Swapping side chains in a minibinder for a RelE/StbE family toxin

The target was a type II toxin-antitoxin system mRNA interferase toxin of the RelE/StbE family, from the Microgenomates group.

Target sequence: MIRIKRAGEFDQLLDVIAKNDLEMFDLVNAKIKLFKKNPNDTRLDNHPLKRRMRGKWAFSITEDIRIVYIWQGEKRVRFLNIGPHSKVYSRAD

Starting minibinder: QIVDFSDPREADDFKEELLRRIQDRIADRGGDGSDEEAAEQIADLTLRLAQRPPGKQAAEDVVVRVLIALMDDEVDLAELARRLRAELQ

Folding the sequences together gives this model.
């Protein structure tokens, strides 16, 4: 069973989600539950990140929302960030 | 905030929904009867805190704090209940 730690930034975003969209908060909890049971569950699309985010991993809450995390041991992770694709997909054209 | 905590029906609905959420977390982690007792206390105490007049902490803040605390697999439900009871006093 995977043990989860949460960064302060993650908790701040979680607070905003819970205050503004309780259905999304419930979905986050459901996806974390799936992650703890099996990080390779295909519904999560769990994968290592590349390039400037190498060493980090991400899995999906929705098509747009994902959790970014790191492994801190065999069965231990630290959730770093949660956010929509648009925040990561910002363009500085 | 969606819930009108001054309305007895909305307050009861909220308490039942919060209790259901806590019971789901207990089931997910394999909790026992002492966890169920704490769950009832947490739901009741959270509602009573949310119904207090405005002060340092809004009703929304206490509810969200409890919901986030419940995300931790290792949360001590009896301790959470004791902390909430202390805040009420």
């Amino acid at each position: 069973m995977i043990r989860i730690k949460r960064a302060g930034e993650f908790d701040q975003l979680l607070d905003v989600i819970a205050k503004n969209d309780l259905e999304m908060f419930d979905l986050v909890n459901a996806k974390i539950k799936l992650f703890k049971k099996n990080p390779n569950d295909t519904r999560l699309d769990n994968h290592p990140l590349k390039r400037r985010m190498r060493g980090k991993w991400a899995f999906s809450i929705t098509e747009d929302i994902r959790i970014v995390y790191i492994w801190q041991g065999e069965k231990r992770v630290r959730f770093l960030n949660i956010g929509p694709h648009s925040k990561v997909y910002s363009r500085a054209d | 905030q969606i819930v009108d905590f001054s309305d007895p029906r909305e307050a009861d609905d909220f308490k039942e929904e919060l209790l259901r959420r806590i019971q789901d977390r207990i089931a997910d982690r394999g909790g026992d009867g002492s966890d169920e007792e704490a769950a009832e206390q947490i739901a009741d105490l959270t509602l009573r805190l949310a119904q207090r007049p405005p002060g340092k902490q809004a009703a929304e803040d206490v509810v969200v704090r409890v919901l986030i605390a419940l995300m931790d697999d290792e949360v001590d439900l009896a301790e959470l209940a004791r902390r909430l009871r202390a805040e009420l006093q």

All structures and effects on binding described here are a computer model's estimates, and none was measured.

1. The first variant changed the binder's Glu60 to Trp, Asp61 to Tyr and Val64 to Leu in helix 3, and Asp72 to Ala in the following loop. The result was a large predicted loss. In the starting design, Asp61 formed a salt bridge with the target's Lys19, Glu60 grazed that lysine, and Val64 rested against Asp15, Ala18 and Lys19. Asp72 only brushed the target's Arg6. The variant could not be placed reliably on the target. Trading the acids beside Lys19 for bulky aromatics may have hurt, but no single swap could be blamed.

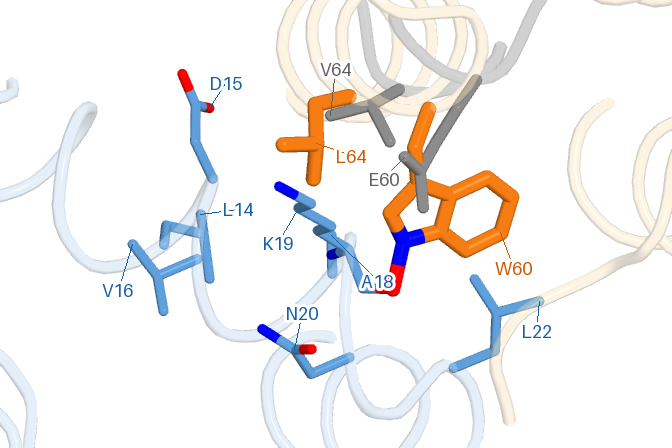
Val64 to Leu and Glu60 to Trp near the target's Asp15, Ala18 and Lys19, with old side chains gray, new ones orange and target residues blue. Throughout, dashed lines are the polar contacts of just the one model drawn; some don't hold up in repeat predictions, and the text doesn't count them.

2. Asp28 to Leu in helix 1 and Leu67 to Lys in helix 3 came with two loop swaps, Asp72 to Leu and Asp73 to Glu. Predicted affinity was far lower. The binder's Asp28 and Asp73 had paired with the target's Lys33 and Lys36, respectively, while Leu67 lay against Phe25. No dependable complex emerged. Removing a charge pair while putting lysine beside an aromatic ring could explain this, though the swaps were not separated.

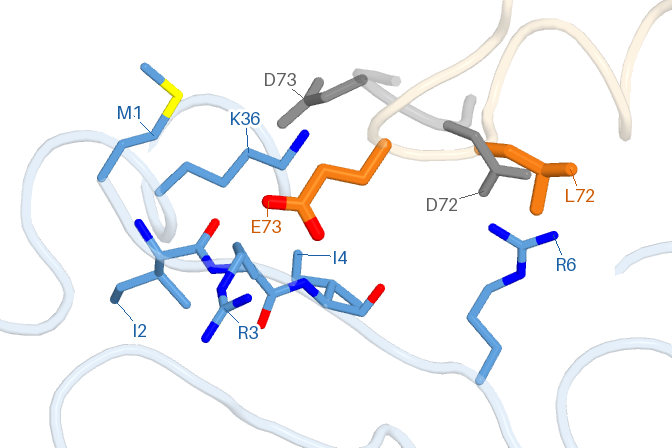
Asp73 to Glu and Asp72 to Leu, overlaid on the earlier design's pose, near the target's Ile4, Arg6 and Lys36.

3. Ala27 to Glu in helix 1, together with Met71 to Leu in helix 3, was predicted to be deleterious. Position 27 had no lasting contact with the target in either form, and Leu71 touched the same target residues as methionine had: Leu14, Phe25 and Asn29. The contacts did not explain the loss.

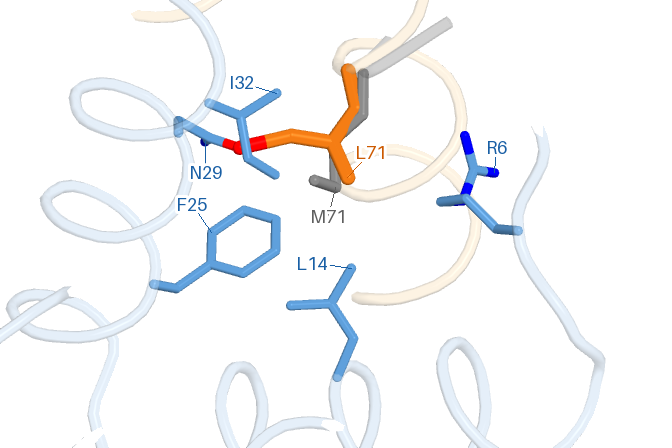
Met71 to Leu beside the target's Leu14, Phe25 and Asn29.

4. Val64 to Asp, alone in helix 3, was predicted to be severely damaging. Valine had nestled against the target's Asp15, Ala18 and Lys19, whereas the aspartate version had no trustworthy binding position. A carboxylate here would probably be partly shielded from water and repelled by Asp15, costs that the nearby Lys19 apparently could not offset.

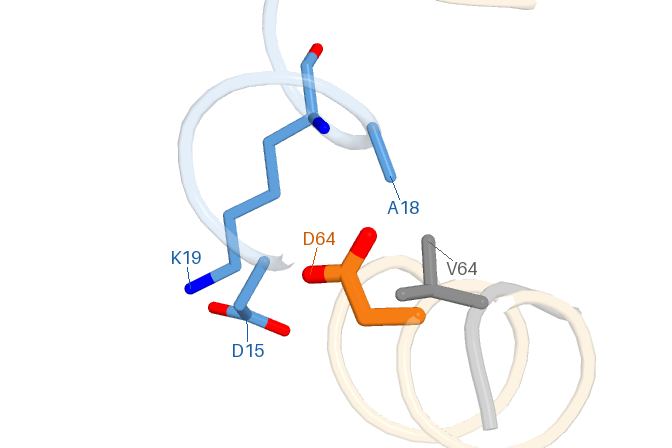
Val64 to Asp among the target's Asp15, Ala18 and Lys19.

5. This variant combined Ile68 to Arg in helix 3 with Asp73 to Glu in the loop, and the predicted effect was negative. Isoleucine had leaned on the target's Leu14 and Asp15. Arginine formed salt bridges with Asp11 and Asp15 but gave up Leu14, while Glu73 kept the pairing with the target's Lys36. Exposed salt bridges compete with water and may have been a poor exchange for hydrophobic contact, although the longer acid at 73 could also have contributed.

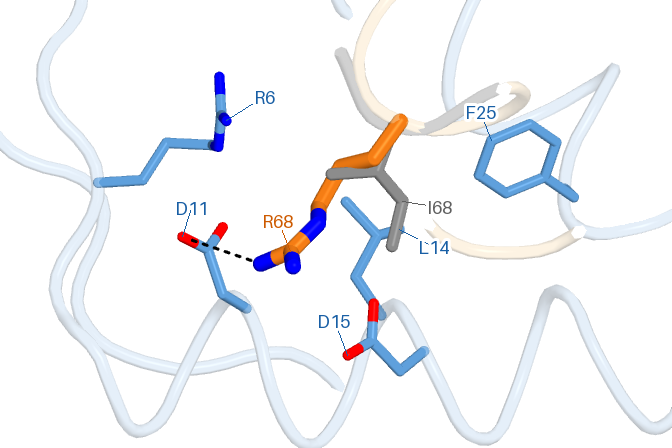
Ile68 to Arg near the target's Asp11, Leu14 and Asp15.

6. Four swaps came next: Asp24 to Ala in helix 1, Val64 to Ser and Met71 to Leu in helix 3, and Ala86 to Arg in helix 4. Together they were predicted to be neutral. Ser64 hydrogen-bonded to the target's Asp15 and stayed against Lys19, and Leu71 again preserved methionine's partners. Positions 24 and 86 had no persistent target contact before or after. Unlike aspartate, a small uncharged hydroxyl can donate a hydrogen bond to an acid, which may be why serine fitted. The result also suggested that Leu71 need not be harmful.

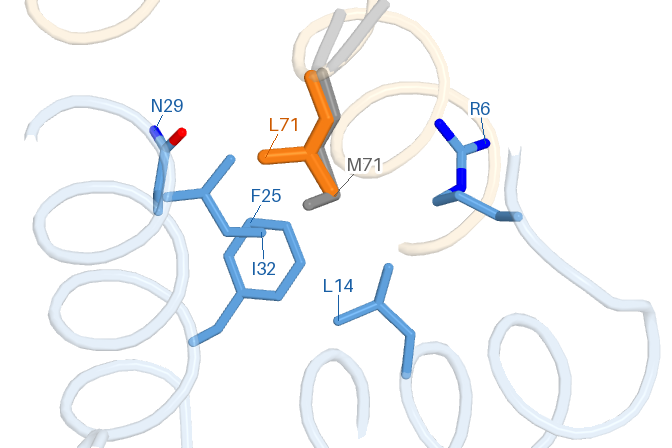
Met71 to Leu with the target's Leu14, Phe25, Asn29 and Ile32.

7. Arg21 to Lys, in helix 1, was predicted to be tolerated, with no real change. Lysine retained arginine's salt bridge to the target's Asp26, so a positive charge on a long side chain seemed to be enough. With nothing yet improving on it, the starting design remained the current lead.

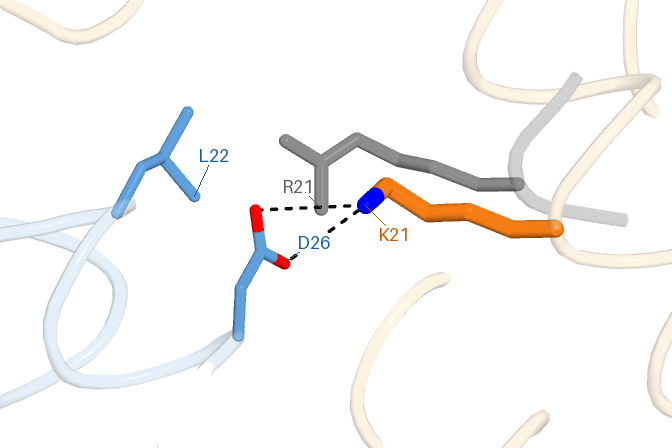
Arg21 to Lys near the target's Leu22 and Asp26.

8. Changing Asp28 to Gln in helix 1 and Asp72 to Glu in the loop lowered predicted affinity. The binder's salt bridge to the target's Lys33 dwindled to a glancing touch with neutral glutamine. Meanwhile, Glu72 reached far enough to pair with the target's Arg6, which aspartate had only skimmed. One plausible reading was that the Lys33 pairing was worth more than the new one, but neither swap was tested alone.

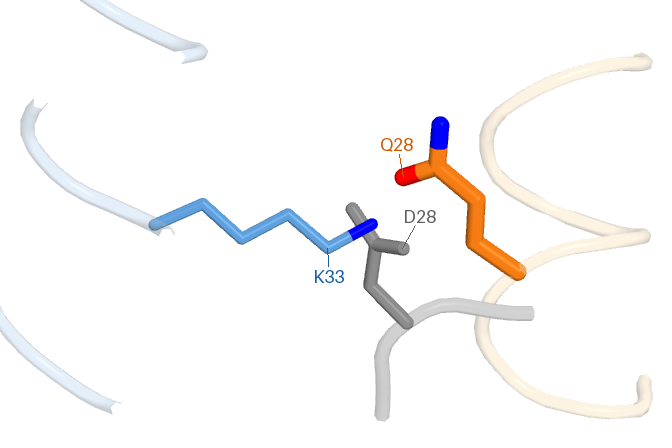
Asp28 to Gln beside the target's Lys33.

9. Asp24 to Ala, this time by itself, left predicted affinity about the same. Neither side chain at this helix 1 position engaged the target consistently, which fitted the lack of effect. Elsewhere, the binder's Gln1 came to lie against the target's Leu22, without evident benefit.

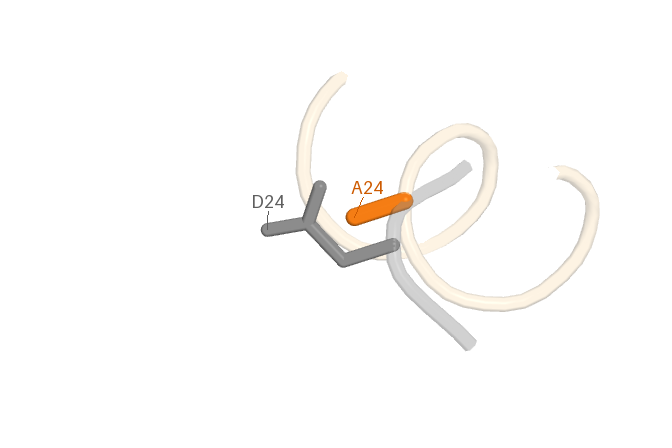
Asp24 to Ala, with no target residue close enough to be drawn.

10. Arg21 to His and Asp28 to Val in helix 1 were joined by Met71 to Gly in helix 3 and Asp73 to Thr in the loop. A large predicted loss followed, and the model could not settle on a complex. The swaps removed the binder's charged partners for the target's Asp26, Lys33 and Lys36, along with the side chain covering Leu14, Phe25 and Asn29. Glycine also tends to destabilize helices. Any of these changes might have been costly.

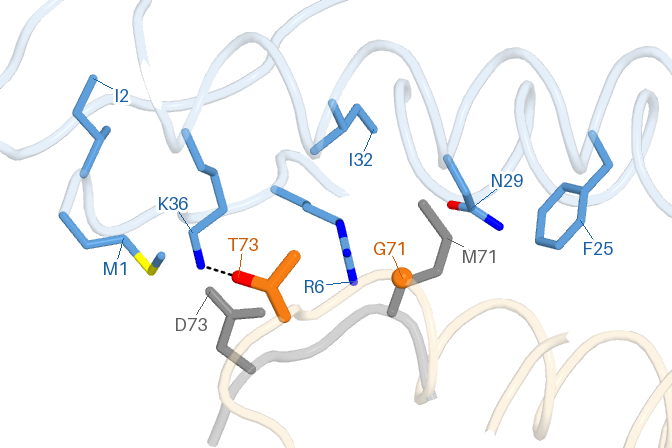
Met71 to Gly and Asp73 to Thr near the target's Phe25, Asn29 and Lys36.

11. With Arg21 to Ala in helix 1 and Glu60 to Arg in helix 3, the predicted effect was strongly negative. The variant's position on the target was uncertain. Alanine could not replace the salt bridge to the target's Asp26, and arginine put a positive charge where glutamate had just reached the target's Lys19. Lost attraction and new repulsion were both reasonable suspects.

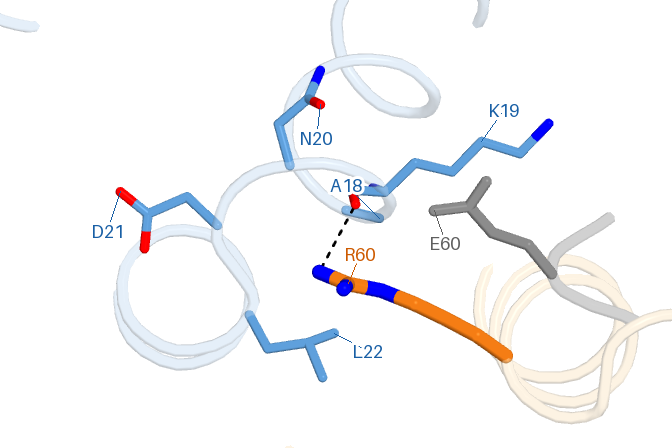
Glu60 to Arg near the target's Lys19, Asp21 and Leu22.

12. Asp61 to Ser and Leu67 to Met in helix 3, plus Asp72 to Asn and Glu74 to Asp in the loop, were predicted to be highly deleterious. Previously, Asp61 had paired with the target's Lys19, Leu67 had met Phe25, and the loop acids had lightly touched Arg6 and Arg3. No credible arrangement was found for the variant. Neutralizing acids that faced basic target residues may have mattered, though individual effects remained unknown.

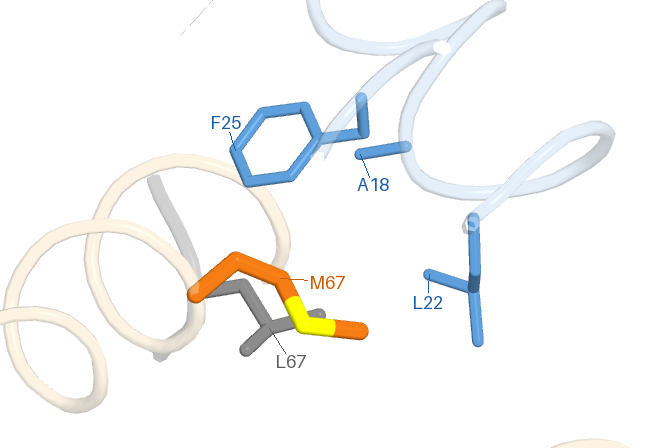
Leu67 to Met near the target's Ala18, Leu22 and Phe25.

13. Ile68 to Leu in helix 3 and Glu74 to Asp in the loop gave a predicted gain. Where isoleucine had contacted the target's Leu14 and Asp15, leucine lay against Asp11 and Phe25, and its backbone hydrogen-bonded to Arg6. Asp74 turned a faint contact with the target's Arg3 into a salt bridge, and the binder's Asp73 gained a hydrogen bond to the backbone of the target's Ile4. Leucine's different branching and the shorter acid may have seated this stretch more closely against the target's strand. The pair shared the credit, and this variant became the current lead.

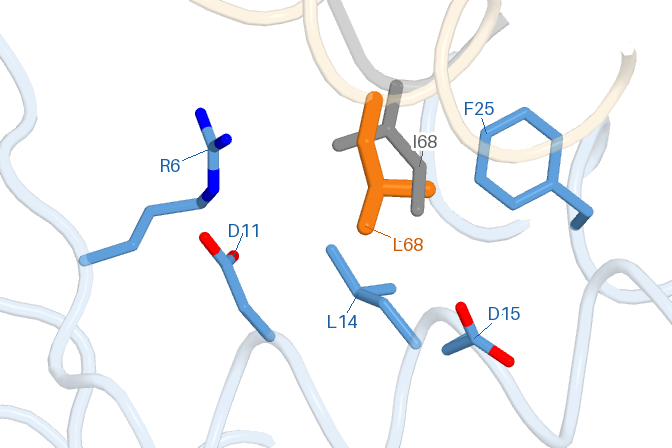
Ile68 to Leu among the target's Arg6, Asp11, Leu14, Asp15 and Phe25.

14. On that background, Gln1 to Met at the binder's N-terminus was predicted to be beneficial. Glutamine had rested on the target's Leu22. Methionine instead lay against Lys19, with a hydrogen bond between the two backbones, and the binder's Glu60 also closed in on that lysine. Lysine's hydrocarbon stem offers a surface for a flexible nonpolar side chain, which may explain the gain. Met1 joined the current lead.

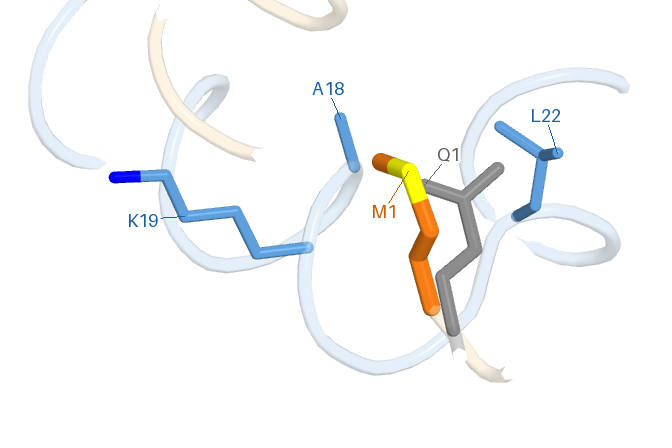
Gln1 to Met near the target's Ala18, Lys19 and Leu22.

15. The next variant added Ile2 to Gly near the N-terminus, Gln41 to Arg and Leu47 to Ile in helix 2, and Val64 to Ser in helix 3. Predicted affinity was higher. Only position 64 held a regular contact with the target: serine again gave up Ala18, hydrogen-bonded to Asp15 and stayed beside Lys19. Elsewhere, the binder's Phe14 reached the target's Leu22, and Leu68 met Asp15. Since serine had also appeared in a neutral variant, the other swaps may have helped indirectly. All four were carried into the current lead.

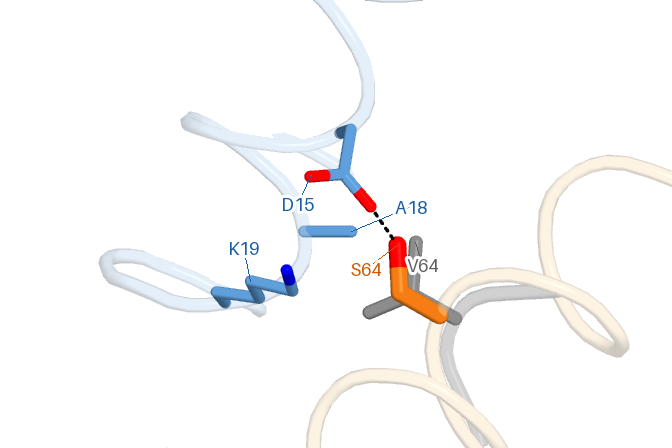
Val64 to Ser beside the target's Asp15, Ala18 and Lys19.

16. Arg21 to Val in helix 1 with Met71 to Ile in helix 3 produced a large predicted loss. Valine touched the target's Leu22 but abandoned the Asp26 salt bridge, and the binder's Asp24 now sat close to that like-charged residue. Ile71 kept the target's Leu14 and Phe25 but missed Asn29, while neighboring Leu68 lost its hold on Arg6, Asp11 and Phe25. New contacts from the binder's Glu17 to Leu22 and Leu67 to Ala18 did not compensate. The missing positive charge, isoleucine's branching near the backbone, or both may have shifted the binder.

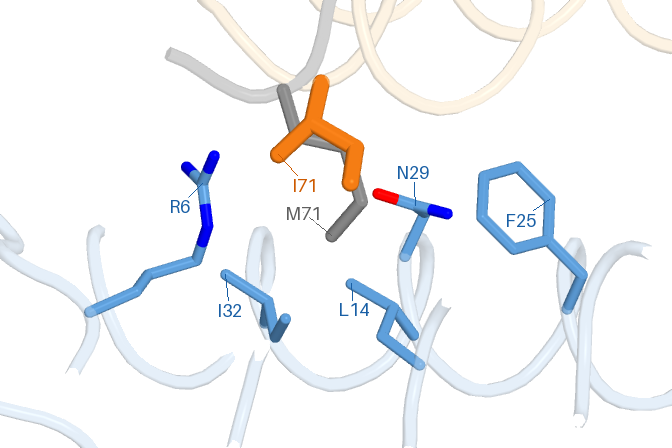
Met71 to Ile near the target's Leu14, Phe25 and Asn29.

The best design overall was variant 15, which had a confidently modelled interface and far higher predicted affinity than the start. It carried Gln1 to Met, Ile2 to Gly, Gln41 to Arg, Leu47 to Ile, Val64 to Ser, Ile68 to Leu and Glu74 to Asp.

Final sequence: MGVDFSDPREADDFKEELLRRIQDRIADRGGDGSDEEAAERIADLTIRLAQRPPGKQAAEDVVSRVLLALMDDDVDLAELARRLRAELQ

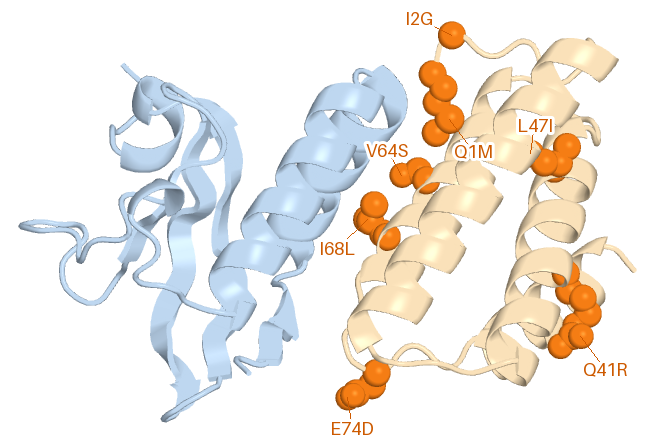
The final complex, with the target pale blue, the binder pale orange and side chains that differ from the start as orange spheres.

For this target, the predictions favored a hydrophobic center ringed by complementary charges. The binder's Leu67, Leu68 and Met71 covered the target's Leu14 and Phe25 patch, while Phe14 met Leu22. Position 64 suited serine or valine beside the target's Asp15, and Met1, Glu60 and Asp61 gathered around its Lys19. The binder's Asp28 paired with Lys33, and loop residues Asp72, Asp73 and Asp74 paired with Arg6, Lys36 and Arg3, respectively. Arginine or lysine at 21 matched the target's Asp26.

The clearest thing to avoid was aspartate at 64. Combined swaps also argued, less directly, against charged residues at 67 or 68, glycine or isoleucine at 71, and removing the charge at 21, 28 or 61.